Side-chain edits in a minibinder against a ribbon-helix-helix protein

A helical tyrosine stands out at this site on the target, a ribbon-helix-helix domain-containing protein. With a phenylalanine and nearby leucines, it forms a hydrophobic patch bordered by charged residues and a proline-rich loop.

Target sequence: MEQRALKTRVLPPEASPAPGMDKRSLTIAGHRTSLALEAEFWDGLEEIAAQRSLTLPRLIAEIDRTRTATNLASAVRLAVLDHYRTRAGRTDLVA

Starting binder, 64 residues: SEEEAREILKKIKKPIRKNKAYVEKEIEYAKKNGGMNNPDMTFKEALELEKEYKAPLKVLDKAV

Predicted structure:
Amino acid sequence: MEQRALKTRVLPPEASPAPGMDKRSLTIAGHRTSLALEAEFWDGLEEIAAQRSLTLPRLIAEIDRTRTATNLASAVRLAVLDHYRTRAGRTDLVA
Amino acid sequence: SEEEAREILKKIKKPIRKNKAYVEKEIEYAKKNGGMNNPDMTFKEALELEKEYKAPLKVLDKAV
């Protein structure tokens, strides 16, 4: 019990993964989902979640539930972009 | 504010373009060498990610 694993581990190399790509595992409505996004998109999701008083998994669940797109990562990226595009002005908001 | 949001969109555009270019290079590497250079990305994941960038970049190019 106090014998935590004394495994000698080689740390994963911080080689050159895709720049700014961060993979996170999330539980969405009781289902584990793995999502890899650029850091800027994670920051955007956190901002939206804070603005709406939602947790990050809850926000992503809403995006997933209301999207008809087949790819969650794509839907999440577009939701973040739409959020900022709407706040950047009405050039794309109002037809 | 509107200006802050526009600046964030500009800030997002560069890393997305860099990642798309990176993924394209990884796909070419895998085709040439029979395996990915990046151990954290499968060839299938790279192909999917390349496709995922089309719509976001279209939005970003239009917005900024």

The binder's first helix runs from target Tyr84 past Phe41 to the loop at Pro19, while its second covers target Leu78 and Leu81. All structures and binding outcomes here are computed, and none has been measured. Each mutant is built on and compared with the template, the best design so far.

1. Predicted binding strength for the Ser1Asp/Tyr22Phe mutant seems about level with the template, which is retained. Binder position 1 only grazes target Arg87 either way. In the first helix, Phe22 rests on target Ala18 and Pro19 as the tyrosine does, suggesting that the hydroxyl is dispensable.

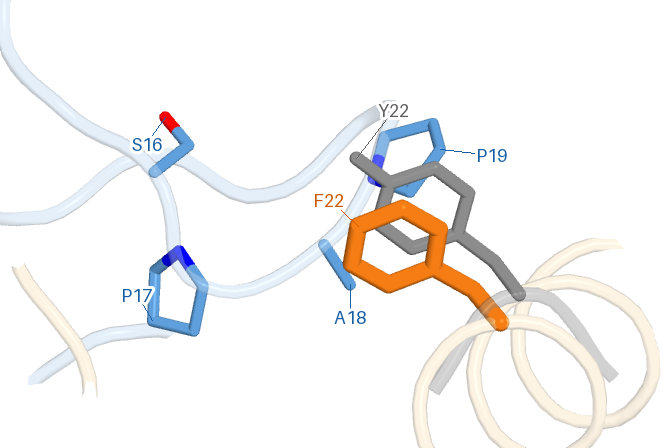
Tyr22Phe beside target Pro17, Ala18 and Pro19, with the old side chain gray, the new one orange and target residues blue. Each close-up shows one of several predicted models, with close polar atoms joined by dashes; the text follows the consensus of the predictions, so the two can differ.

2. Mutant Ile8Leu behaves in the model as a weaker binder and is set aside. Leucine still touches target Tyr84, but binder Ala5 loses that ring and binder Arg6 loses its hydrogen bond to the target's Ala88 backbone. Moving the side chain's branch point may shift how the first helix sits.

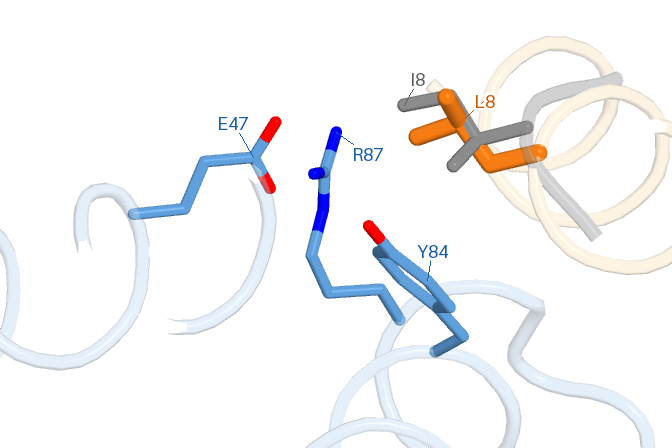
Ile8Leu with target Glu47, Tyr84 and Arg87.

3. With Tyr22Leu, Tyr53Gln and Val59Met applied, predicted binding is greatly reduced, and no reliable complex emerges. In the template, Tyr22 covers the target loop, Tyr53 hydrogen-bonds to target Glu38, and Val59 meets target Leu81 and Arg85. Losing the aromatic rings may be costly, but the edits cannot be separated.

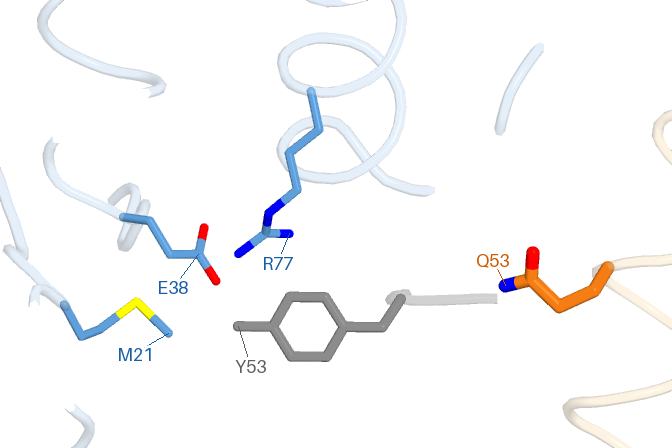
Tyr53Gln overlaid on the template's pose, near target Met21, Glu38 and Arg77.

4. According to the structural model, Leu9Phe/Asn19Ile/Tyr22Glu sharply decreases binding, leaving the binder's placement uncertain. These first-helix edits add bulk against target Leu81 and Tyr84, remove an amide that bonds to target Glu38 and the Pro19 backbone, and put charge against the nonpolar loop. Any could contribute.

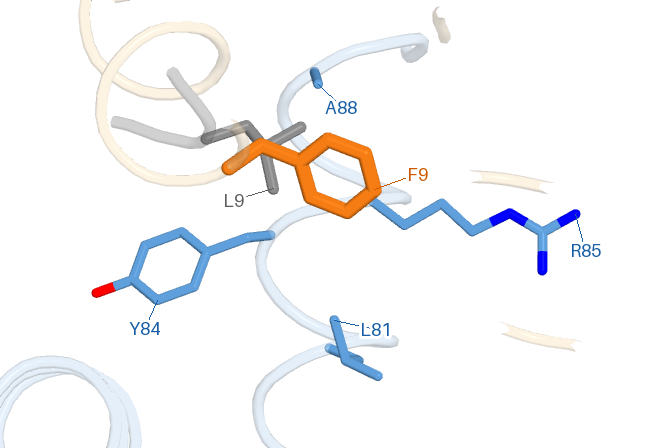
Leu9Phe among target Leu81, Tyr84, Arg85 and Ala88.

5. Computed binding strength for Ile12Trp/Ile16Tyr/Asn38Phe seems far lower than for the template, with no dependable pose. Both isoleucines sit against target Phe41, where large rings may not fit. Asn38, in the binder's loop, only brushes target Pro17 and Ala18, and its share is unknown.

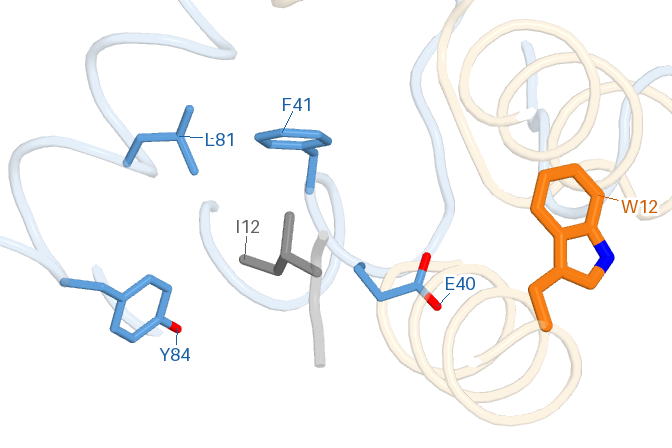
Ile12Trp overlaid on the template's pose, among target Glu40, Phe41, Leu81 and Tyr84.

6. Mutant Glu2Asp/Tyr22Glu/Ala63Thr is modelled as a severely compromised binder that finds no clear placement. Near the binder's ends, Glu2 and Ala63 originally touch target Ala88 and Arg85, respectively. A carboxylate replacing the ring against target Ala18 and Pro19 is a plausible cause, though not an isolated one.

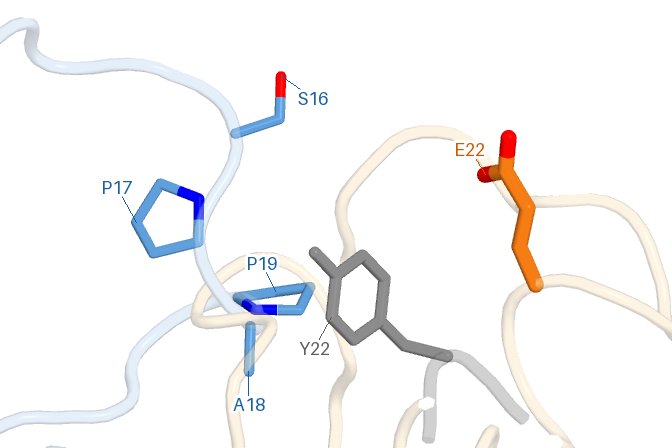
Tyr22Glu overlaid on the template's pose, beside target Ser16 through Pro19.

7. With Ala5Glu, Leu9Trp and Pro56Trp applied, binding is expected to fall steeply, and the complex is poorly defined. The template's Ala5 and Leu9 lie against target Tyr84, and its Pro56 against target Arg77 and Leu78. Enlarging all three probably crowds both helices off the surface.

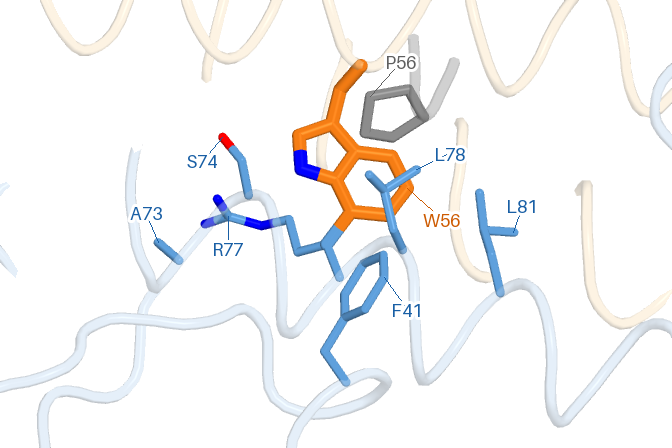
Pro56Trp with target Phe41, Arg77, Leu78 and Leu81.

8. According to the model, Asn19Trp/Glu52Asp/Tyr53Asp greatly decreases binding and yields no trustworthy pose. The side chains that hydrogen-bond to target Glu38 are replaced, and Asp53 could repel it. Binder Glu52, which reaches target Asn71 and Arg77, is shortened too, so individual effects are unclear.

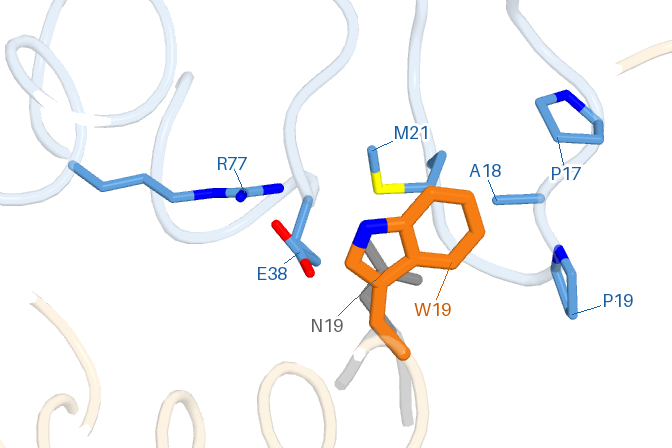
Asn19Trp near target Pro19, Met21 and Glu38.

9. Predicted binding strength for Glu2Tyr seems far lower than for the template, which is still the starting design. Glu2, at the beginning of the first helix, simply leans on target Ala88. That modest contact does not explain why the mutant cannot be placed reliably.

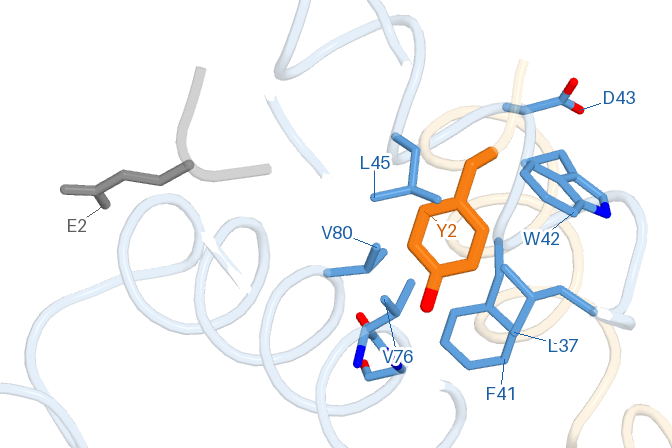
Glu2Tyr overlaid on the template's pose, with target residues including Phe41, Trp42 and Arg77.

10. Mutant Glu48Gln behaves as an improved binder in the prediction and becomes the template. This second-helix position hardly reaches target Asn71 in either form, while binder Glu2 and Leu49 lose touch with target Ala88 and Met21, respectively. Removing a negative charge may help, but the contacts do not account for the gain.

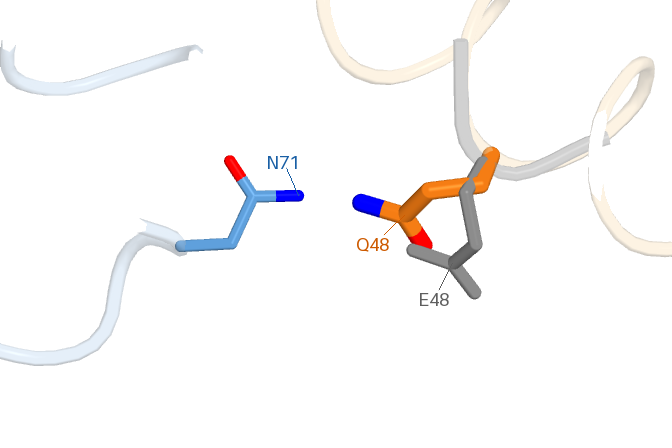
Glu48Gln beside target Asn71.

11. With Asn38Ile applied, modelled binding is drastically reduced, and the pose becomes doubtful. In the current template, this loop asparagine hydrogen-bonds to the backbone of target Pro17. An isoleucine side chain cannot do so, and may also distort the binder's loop.

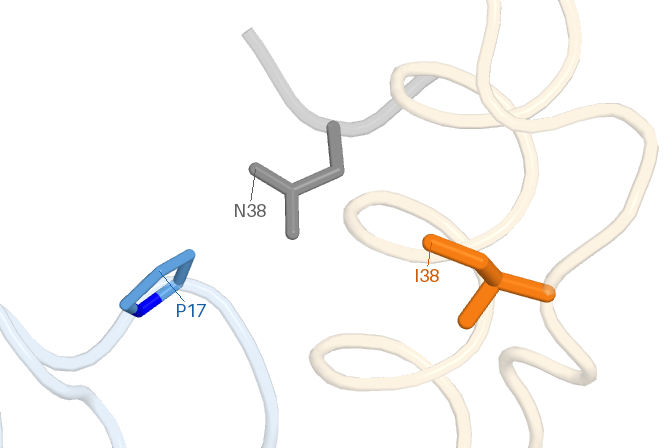
Asn38Ile overlaid on the template's pose, beside target Pro17.

12. According to the structural model, Ile16Thr strongly decreases binding, with no convincing arrangement of the chains. Binder Ile16 presses against target Glu38 and Phe41. Threonine is similarly branched but smaller and polar, so the position probably needs hydrophobic cover for the ring.

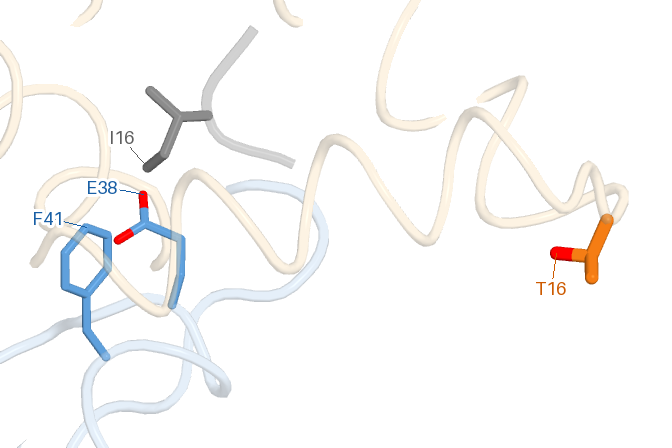
Ile16Thr overlaid on the template's pose, facing target Glu38 and Phe41.

13. Computed binding strength for Asn19Ile/Met41Gln seems far below the template's, and the placement is unresolved. Binder Asn19 bonds to the backbone of target Pro19, while binder Met41 lies over target Pro17 and Ala18. Together, the edits probably loosen the hold on that loop.

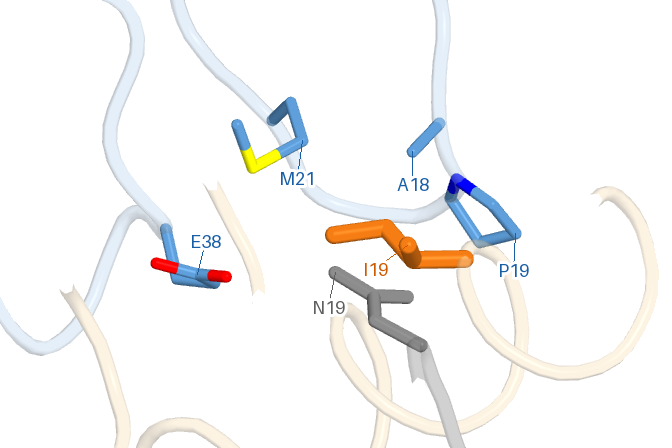
Asn19Ile overlaid on the template's pose, near target Ala18, Pro19 and Glu38.

14. Mutant Glu52Asp/Val59Ile is predicted to be an improved binder, and both edits are carried forward. Asp52 keeps the hydrogen bond to target Asn71 but gives up the salt bridge to target Arg77, which binder Tyr53 now touches. Position 59 shifts from target Leu81 to Arg85. Better packing along the second helix may outweigh the lost charge pair.

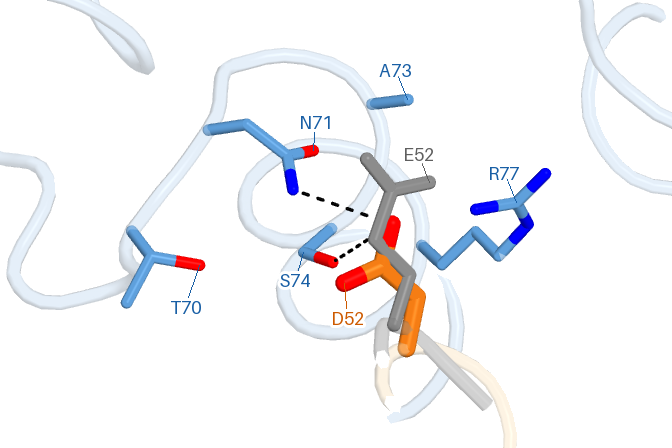
Glu52Asp with target Asn71, Ser74 and Arg77.

15. With Glu2Tyr, Ile8Val and Pro15Thr applied, predicted binding is enhanced, giving a new template. Tyr2 and Val8 keep the contacts with target Ala88 and Tyr84, respectively. Thr15 touches target Glu38 and adds a hydrogen bond to target Glu40 that proline cannot donate, while binder Lys11 and Ile12 also settle against Glu40. This may underlie the gain, although no edit is isolated. Glu2Tyr, damaging alone in mutant 9, is tolerated in this background.

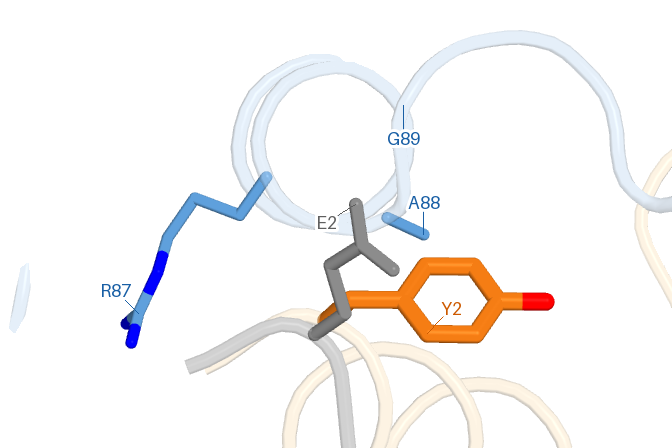
Glu2Tyr beside target Arg87, Ala88 and Gly89.

16. According to the model, Met41Phe/Ile59Lys decreases binding, so the template stands. Binder Phe41 keeps target Pro17 and adds Ala18. Lys59 trades target Leu81 and Arg85 for Leu78 and a salt bridge to Asp82, but its charge lies close to Arg85. Repulsion and lost packing may outweigh the additions.

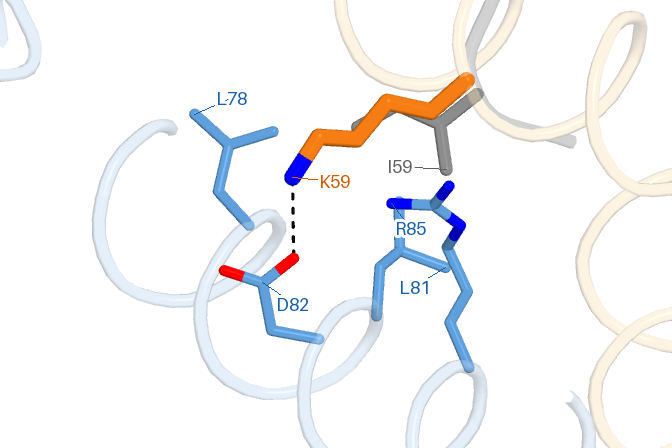
Ile59Lys among target Leu78, Leu81, Asp82 and Arg85.

17. Predicted binding strength for Lys11Arg/Leu60Met/Lys62Gln seems lower than for the template, and the edits are dropped. Arg11 still meets target Glu40, Met60 still meets target Leu81, and position 62 has no lasting contact either way. Binder Ala63 gains target Arg85, but binder Ile59 slips off Leu81, perhaps reflecting a poorer fit of the second helix.

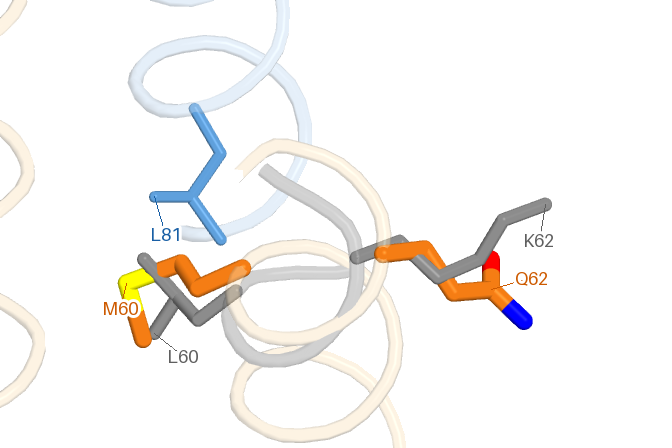
Leu60Met and Lys62Gln with target Leu81.

The best design overall is mutant 15, which carries Glu2Tyr, Ile8Val, Pro15Thr, Glu48Gln, Glu52Asp and Val59Ile. It is predicted to bind far better than the start, with a confidently modelled interface.

Final sequence: SYEEAREVLKKIKKTIRKNKAYVEKEIEYAKKNGGMNNPDMTFKEALQLEKDYKAPLKILDKAV

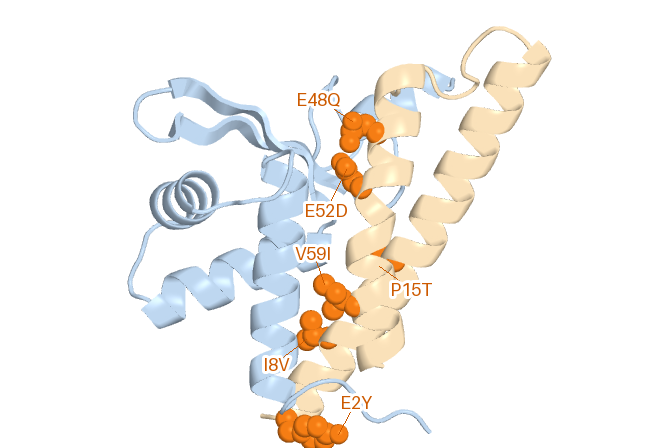
The final complex, with the target pale blue, the binder pale orange and side chains that differ from the start as orange spheres.

Against the target's Phe41, Leu78, Leu81 and Tyr84, the predictions favor a moderately sized aliphatic core: binder Val8, Leu9, Ile12, Ile16, Pro56, Ile59 and Leu60. Position 8 appears to prefer branching next to the backbone, and position 16 a nonpolar side chain.

Around that core, they favor hydrogen-bonding groups: binder Thr15 for target Glu40, Tyr53 for target Glu38, and Asp52 for target Asn71 and Ser74, with neutral Gln48 nearby. The target's proline-rich loop is best served by binder Asn19 and Asn38 bonding to its backbone, with an aromatic ring at position 22 and Met41 covering its side chains.

The predictions disfavor leucine at binder position 8, threonine at 16 and isoleucine at 38. Less certainly, because those edits come in groups, they also argue against large aromatics in the core, hydrophobic replacements at 19, acids at 22 or 53, and lysine at 59.